Biochemist: The target is the head-to-tail stopper from Bclasvirinae.

Target sequence: MKWTRPEPGEYTAGPYKITRWMSAKGSGTPWFVDGPGVEIGWHATKDDAQAEAEDAALNRLGDDETAVVPIVGDVAEYAGLRCRISAVMATNDGQPLYCLVKPRGKRQCLLRSEFKVVMP

Starting minibinder: SRERKDRMMGEFMAKVRAVAEKAGLSERTARRAQRVAGKFFQFLVNLSNKNNAREILEWTKDEIEEVVSDEEALRELKALMEELFREVFN

Backbone model:
Amino acid sequence: MKWTRPEPGEYTAGPYKITRWMSAKGSGTPWFVDGPGVEIGWHATKDDAQAEAEDAALNRLGDDETAVVPIVGDVAEYAGLRCRISAVMATNDGQPLYCLVKPRGKRQCLLRSEFKVVMP
Amino acid sequence: SRERKDRMMGEFMAKVRAVAEKAGLSERTARRAQRVAGKFFQFLVNLSNKNNAREILEWTKDEIEEVVSDEEALRELKALMEELFREVFN
């Protein structure tokens, strides 16, 4: 997995983003990783955060972003469940956030890379 | 600013940790709650539309319910999330 550093304290590799938060160091874990399949977000080192992302990528649930651009009403597959996309939200960094409604009505906010689109 | 966002994240995580400690939540539960909170913070500061941010707030409340079962801790965590929302979007 290839990591790039678009700015100080920030590393990206595909759908994964690692950021450093100096004021959070009081807990000993200033490195925050986000992306598909990540369970433990805060880590003591960049290397640990990268390892979390790399492990999550081996178990990736999402599909290739270049294949499908989903819209409200499309069905997604997430964590073994079929979910309806109820909202698509623009963000400042250009990666939309998706609201998925699970079969039991609970909501989940996800990046495109965290789910697969199921064609109707 | 980056410095303001960094200070806000640190303060927010400290408050989340304090709620978890007060309630006697397991270390595993506390770490999972802190992940939800960190994800919430990053989503919130990456949005400009207040209505979308309010929807993210409601989604996060649903998400934290799947992690924390202690009712008082859950109420306090939701209150912290609402407080953060107000700080970011006044």
């Amino acid at each position: 997995m290839k990591w790039t550093r678009p700015e100080p304290g920030e590393y990206t590799a595909g759908p994964y983003k690692i950021t450093r938060w100096m004021s959070a160091k009081g807990s000993g874990t200033p490195w925050f990783v986000d992306g598909p399949g990540v369970e433990i977000g805060w880590h003591a080192t960049k290397d640990d955060a990268q390892a979390e992302a790399e492990d999550a990528a081996l178990n990736r649930l999402g599909d290739d972003e270049t294949a499908v651009v989903p819209i409200v009403g499309d069905v997604a597959e997430y964590a073994g469940l079929r979910c309806r996309i109820s909202a698509v939200m623009a963000t400042n960094d250009g990666q939309p956030l998706y609201c998925l409604v699970k079969p039991r009505g609970k909501r989940q906010c996800l990046l495109r890379s965290e789910f697969k689109v199921v064609m109707p | 600013s980056r410095e303001r966002k960094d200070r806000m994240m640190g303060e927010f995580m400290a408050k989340v940790r304090a709620v978890a400690e007060k309630a006697g939540l397991s270390e595993r539960t506390a770490r999972r709650a802190q992940r939800v909170a960190g994800k919430f913070f990053q989503f919130l500061v990456n949005l400009s539309n207040k209505n979308n941010a309010r929807e993210i707030l409601e989604w996060t409340k649903d998400e934290i319910e799947e992690v924390v079962s202690d009712e008082e801790a859950l109420r306090e965590l939701k209150a912290l999330m609402e407080e953060l929302f107000r700080e970011v979007f006044n």

Structural biologist: All structures and binding effects here are computed predictions, presumably reasonable but not measured.

Biochemist: What does R35→I, in the binder's second helix, do?

Structural biologist: Predicted affinity decreases. Arginine makes a salt bridge with target D34, hydrogen-bonds to the backbone of V38 and lies against that loop. Isoleucine's side chain can make neither polar bond, which may explain the loss, but the candidate's placement is too uncertain to read new contacts. The starting design remains our baseline.

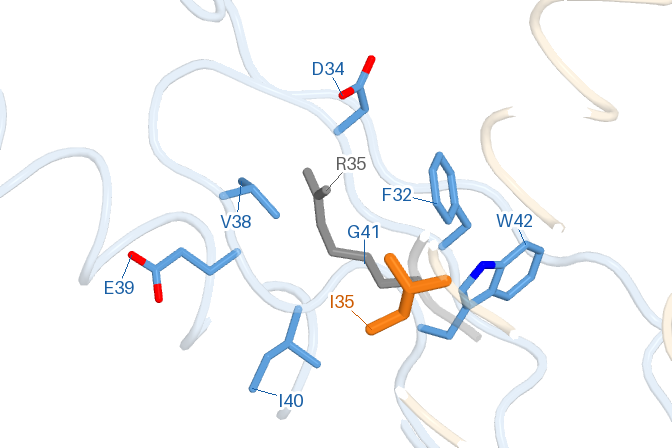
R35→I near target D34, V38 and E39, with the old side chain gray, the new one orange and target residues blue. Each close-up shows one of several predicted models, with close polar atoms joined by dashes; the text goes by what most predictions agree on, which may be fewer bonds.

Biochemist: And K39→R, one turn along that helix?

Structural biologist: That brings a large predicted gain and becomes the baseline. Lysine has a salt bridge with target E114. Arginine keeps it, adds another with D34, rests against F32 and hydrogen-bonds to the backbone of C109. Its broad guanidinium group probably links partners that lysine's single amine cannot reach together.

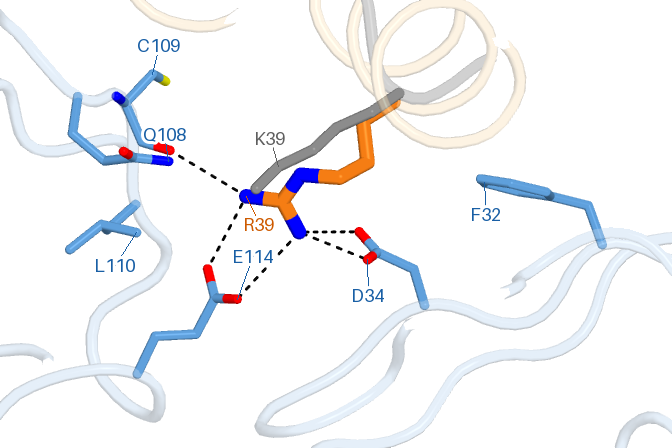
K39→R among target F32, D34, C109 and E114.

Biochemist: How about M9→F, R39→K and E55→I, one swap in each helix?

Structural biologist: The candidate ranks far worse and is dropped. In the baseline, binder M9 sits against target W21 and W42, and binder E55 against target M89. No reliable placement emerges after the swaps. Giving up the R39 network is a likely contributor, though the other two effects cannot be separated from it.

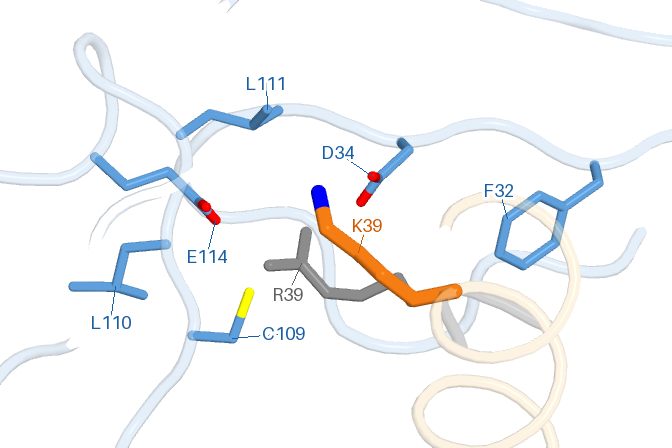
R39→K laid onto the earlier design's pose, near target D34, C109 and E114.

Biochemist: What if the third helix takes D62→E and E65→D?

Structural biologist: It is a predicted loss, so neither stays. Binder D62 pairs with the charge of target R107 and bonds to its backbone, whereas the longer glutamate only grazes K106 and R107. Shortening binder E65 removes its salt bridge with target K106. The charges are unchanged, so reach seems to matter for at least one of these acids.

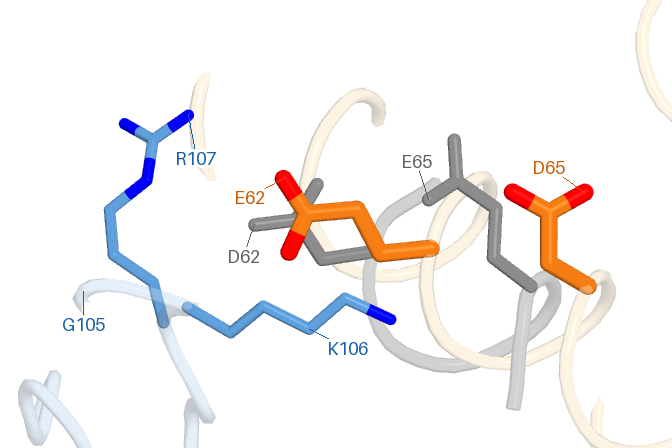
D62→E and E65→D beside target K106 and R107.

Biochemist: What happens with R7→W in the first helix?

Structural biologist: Predicted affinity decreases, and R7 stays. Arginine hardly reaches target S23, while tryptophan leans on K25. Some contacts appear elsewhere, but binder R39 loses its hold on target F32 and the C109 backbone, and binder F43 leaves C109. The bulky ring may nudge the binder away from more useful contacts.

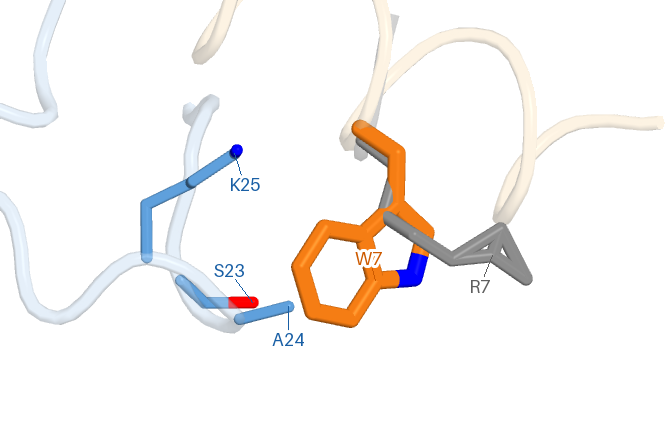
R7→W next to target S23, A24 and K25.

Biochemist: And W59→Y in the third helix?

Structural biologist: It ranks about the same, so the baseline keeps tryptophan. That ring spreads over target A87, M89, Y98, C99, R107 and C109. Tyrosine retains C99, R107 and C109, and hydrogen-bonds to S86. The new bond may offset the smaller footprint.

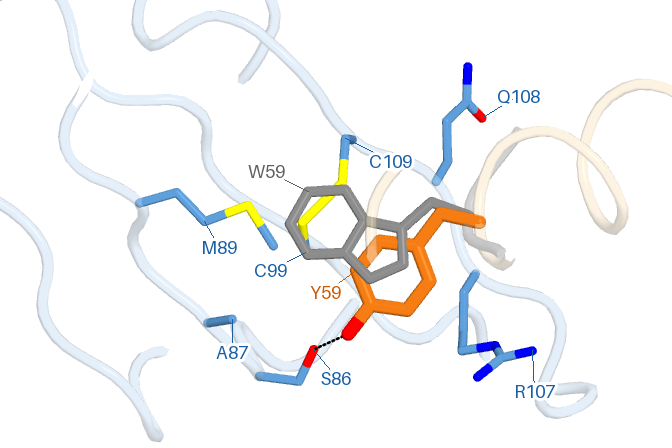
W59→Y against target S86, M89, C99, R107 and C109.

Biochemist: How does R39→K fare alongside I56→Y, in the third helix?

Structural biologist: There is a large predicted loss, and both are discarded. Lysine still pairs with target E114 but lacks the D34 salt bridge and the C109 backbone bond. Tyrosine keeps isoleucine's contacts with target L97 and C109, but not M89. The thinner network at binder position 39 plausibly matters, and tyrosine's share is unknown.

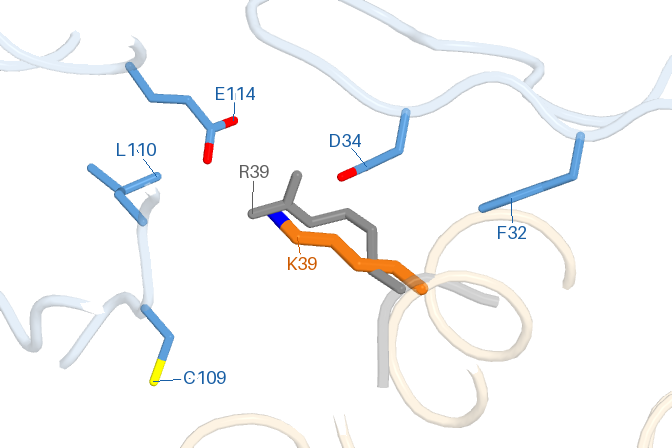
R39→K near target F32, D34, C109 and E114.

Biochemist: What about E55→V alone?

Structural biologist: This candidate ranks worse, leaving E55 in place. Either side chain touches target M89, so the local contact does not explain it. Elsewhere, binder R39, F43 and W59 lose contact with target F32, C109 and Y98, respectively. Valine is a poor helix former and might disturb the third helix, but that is conjecture.

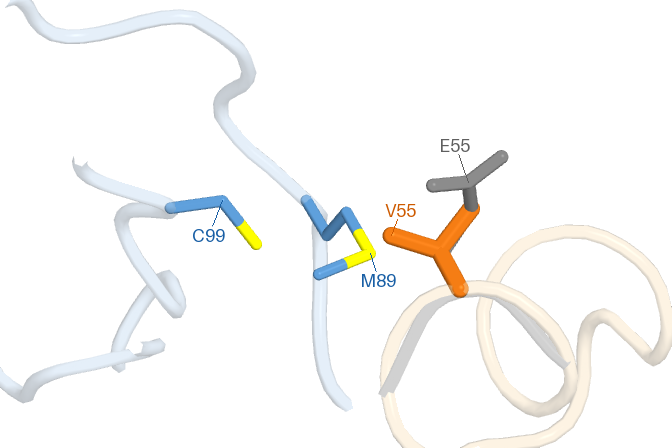
E55→V beside target M89 and C99.

Biochemist: Suppose the second helix takes R35→H and Q42→L.

Structural biologist: Predicted affinity increases, and both enter the baseline. Histidine replaces the salt bridge to target D34 with a hydrogen bond, bonds to the backbones of both V38 and E39, and meets F32. Leucine gives up glutamine's hydrogen bond to target T19 but stays against W21 and F32. A polar ring seems suited to the exposed backbone, and a greasy side chain to the aromatic patch, though neither swap can be credited alone.

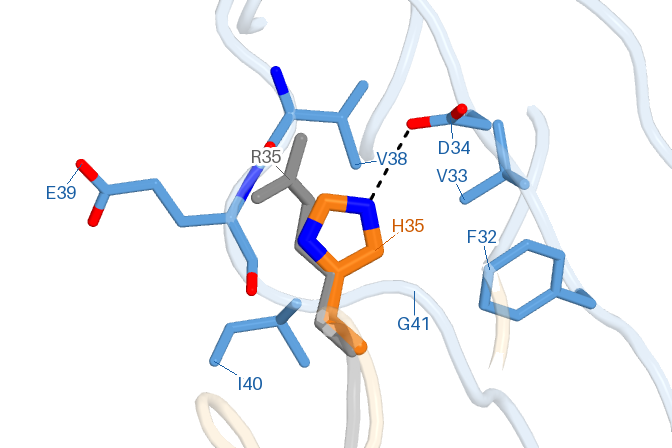
R35→H among target F32, D34, V38 and E39.

Biochemist: What comes of N46→R, E55→K and E58→Q together?

Structural biologist: They give a predicted loss, so none is kept. Binder N46, ending the second helix, hydrogen-bonds to the target loop at N92 and D93. Arginine preserves the bonds made by its own backbone and adds a D93 salt bridge and a bond to the Q95 backbone, but loses asparagine's side-chain bonds to the N92 and D93 backbone. Binder K55 still touches target M89, and position 58 remains at the fringe of target R107. The compact amide may fit that loop better, but the three swaps are confounded.

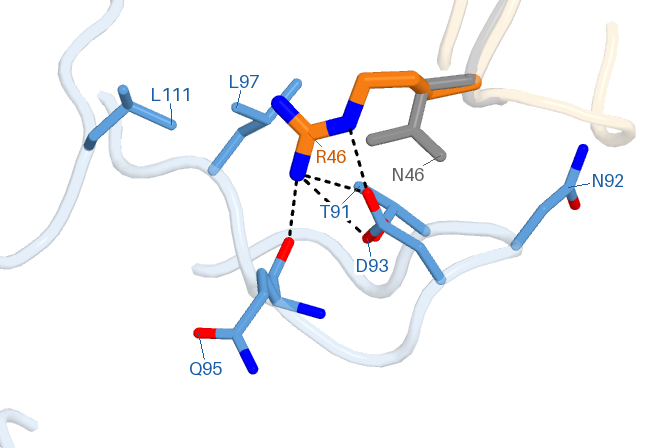
N46→R by target T91, N92, D93 and Q95.

Biochemist: How does W59→Y behave on the present baseline?

Structural biologist: Predicted affinity is essentially unchanged, and W59 remains. Tyrosine lets go of target M89 and keeps C99, R107 and C109, this time without the S86 bond. That suggests aromatic coverage of this strand surface matters more than the hydroxyl.

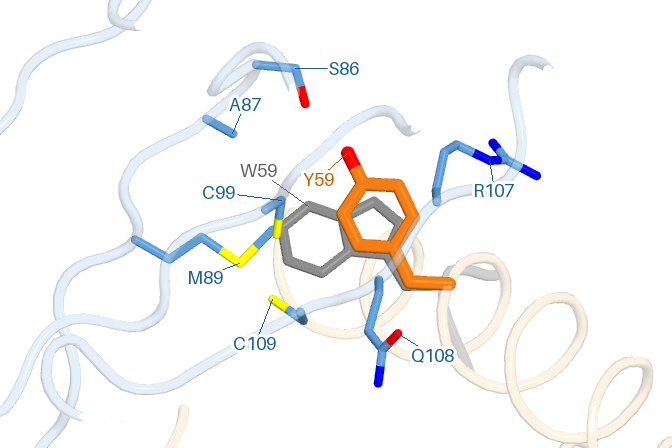
W59→Y near target M89, C99, R107 and C109.

Biochemist: And I56→L?

Structural biologist: It ranks better and is carried forward. Isoleucine touches target M89, L97 and C109, and leucine only C109. Meanwhile, binder L47 moves from target L97 to M89, and binder E63 trades its bond to target Q108 for one to the C109 backbone. The contacts give no clear explanation, though leucine's different branching and stronger helix preference may help the third helix settle.

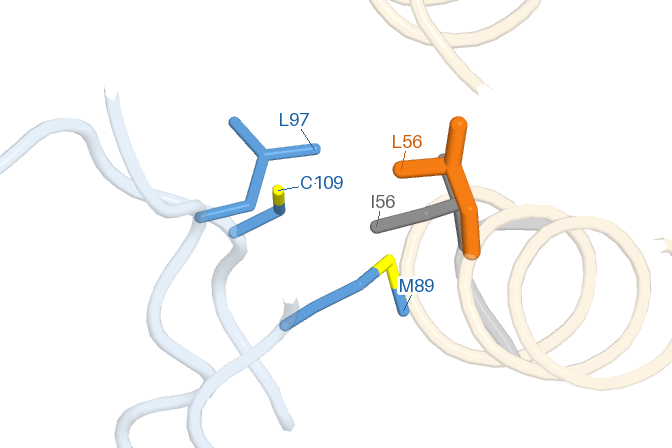
I56→L beside target M89, L97 and C109.

Biochemist: What do R31→Q, E55→I and W59→Y do in combination?

Structural biologist: The result is a predicted gain, and all three join the baseline. In the second helix, Q31 stays against target I40 but loses arginine's bond to the W42 backbone. Binder I55 rests on target M89, which glutamate by now scarcely reaches. Binder Y59 leaves target A87 and M89, bonds to S86 and covers C99, R107, Q108 and C109. Isoleucine may take over the methionine that the smaller ring uncovers, but no swap is isolated here, and valine's earlier loss warns that hydrophobicity at 55 is not enough.

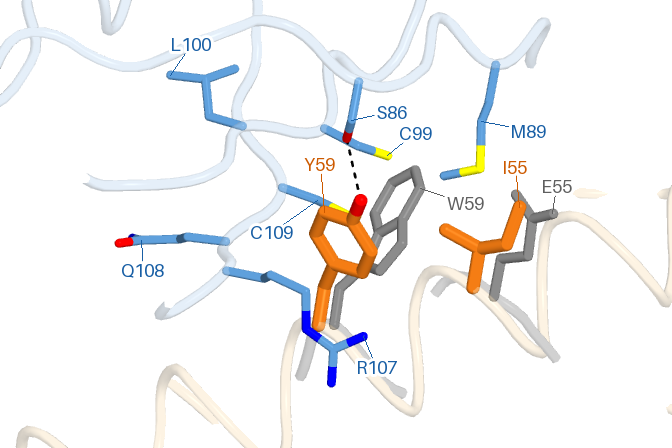
W59→Y and E55→I against target S86, M89, C99, R107 and C109.

Biochemist: How about R39→E with L56→F?

Structural biologist: Predicted affinity decreases sharply, so the baseline stands. Glutamate forfeits the salt bridges to target D34 and E114 and puts a negative charge beside D34. Phenylalanine finds no lasting contact, whereas leucine touches target C109. The whole binder shifts, and its F43 comes off target L97 and L111. Charge repulsion is a likely cause, although the larger ring at 56 may contribute.

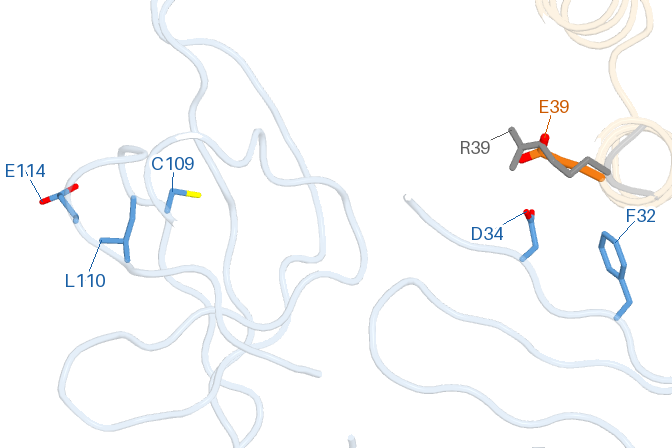
R39→E near target D34, C109 and E114.

Biochemist: What does Y59→R do?

Structural biologist: That candidate ranks far worse, and tyrosine stays. Arginine still lies along target R107, Q108 and C109, but loses C99 and the S86 bond, and brings its positive charge close to R107. Since tryptophan manages without that bond, repulsion and the missing aromatic ring are the likelier reasons.

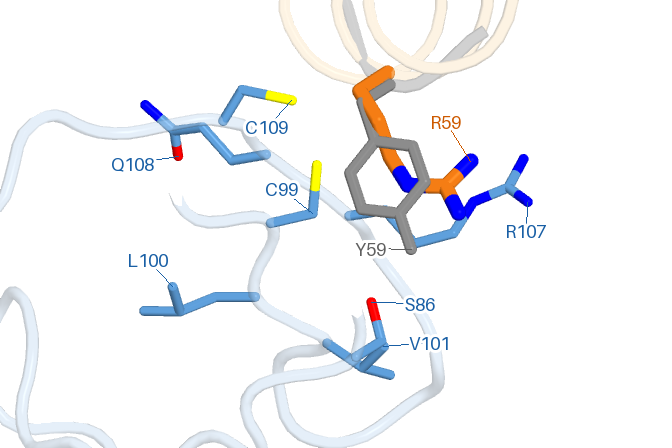
Y59→R beside target S86, C99, R107 and C109.

Biochemist: And E63→Y, one turn further along the third helix?

Structural biologist: There is no clear predicted gain or loss, so E63 is retained. Tyrosine stays against target Q108 without glutamate's hydrogen bond. Binder E65 and E66 gain contacts around target G105 and K106, while binder R39 loses its bond to the C109 backbone. These changes may roughly cancel.

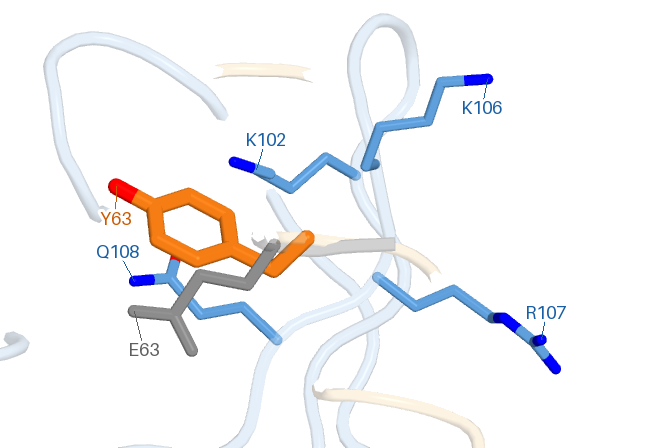
E63→Y near target K106, R107 and Q108.

Biochemist: Which design ranks best overall?

Structural biologist: The one carrying R31→Q, R35→H, K39→R, Q42→L, E55→I, I56→L and W59→Y. It ranks far better than the start, with a confidently predicted interface.

Final sequence: SRERKDRMMGEFMAKVRAVAEKAGLSERTAQRAQHVAGRFFLFLVNLSNKNNARILLEYTKDEIEEVVSDEEALRELKALMEELFREVFN

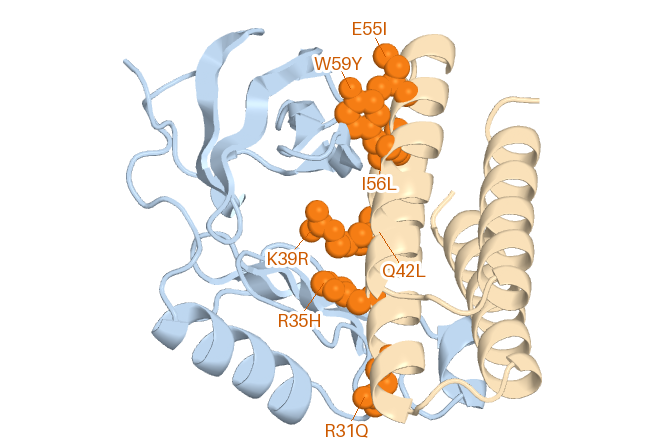
The whole final complex, with the target pale blue, the binder pale orange and side chains that differ from the start as orange spheres.

Biochemist: So what does this target want from a binder?

Structural biologist: The predictions most clearly favor arginine at binder position 39, spanning target D34 and E114, and tyrosine or tryptophan at 59, over target C99, R107 and C109. They favor a hydrogen-bonding side chain at 35 and leucine over isoleucine at 56. H35 with L42, and Q31 with I55 and Y59, are supported only as groups.

The modelled interface also rests on unchanged binder residues. Hydrophobic M9, M13 and F41 cover target W21 and W42, and F43 covers target L97 and L111. The short polar side chains of D6 and N46 bond to target backbone, while acidic D62, E65 and E66 meet target R107, K106 and K102.

The predictions argue against lysine at 39, isoleucine at 35, valine at 55, tryptophan at 7 and exchanging the acids at 62 and 65. Aromatics at 56 are suspect, though they appear only alongside swaps at 39. They also disfavor like charges facing each other: arginine at 59 beside target R107, and probably an acid at 39 beside target D34.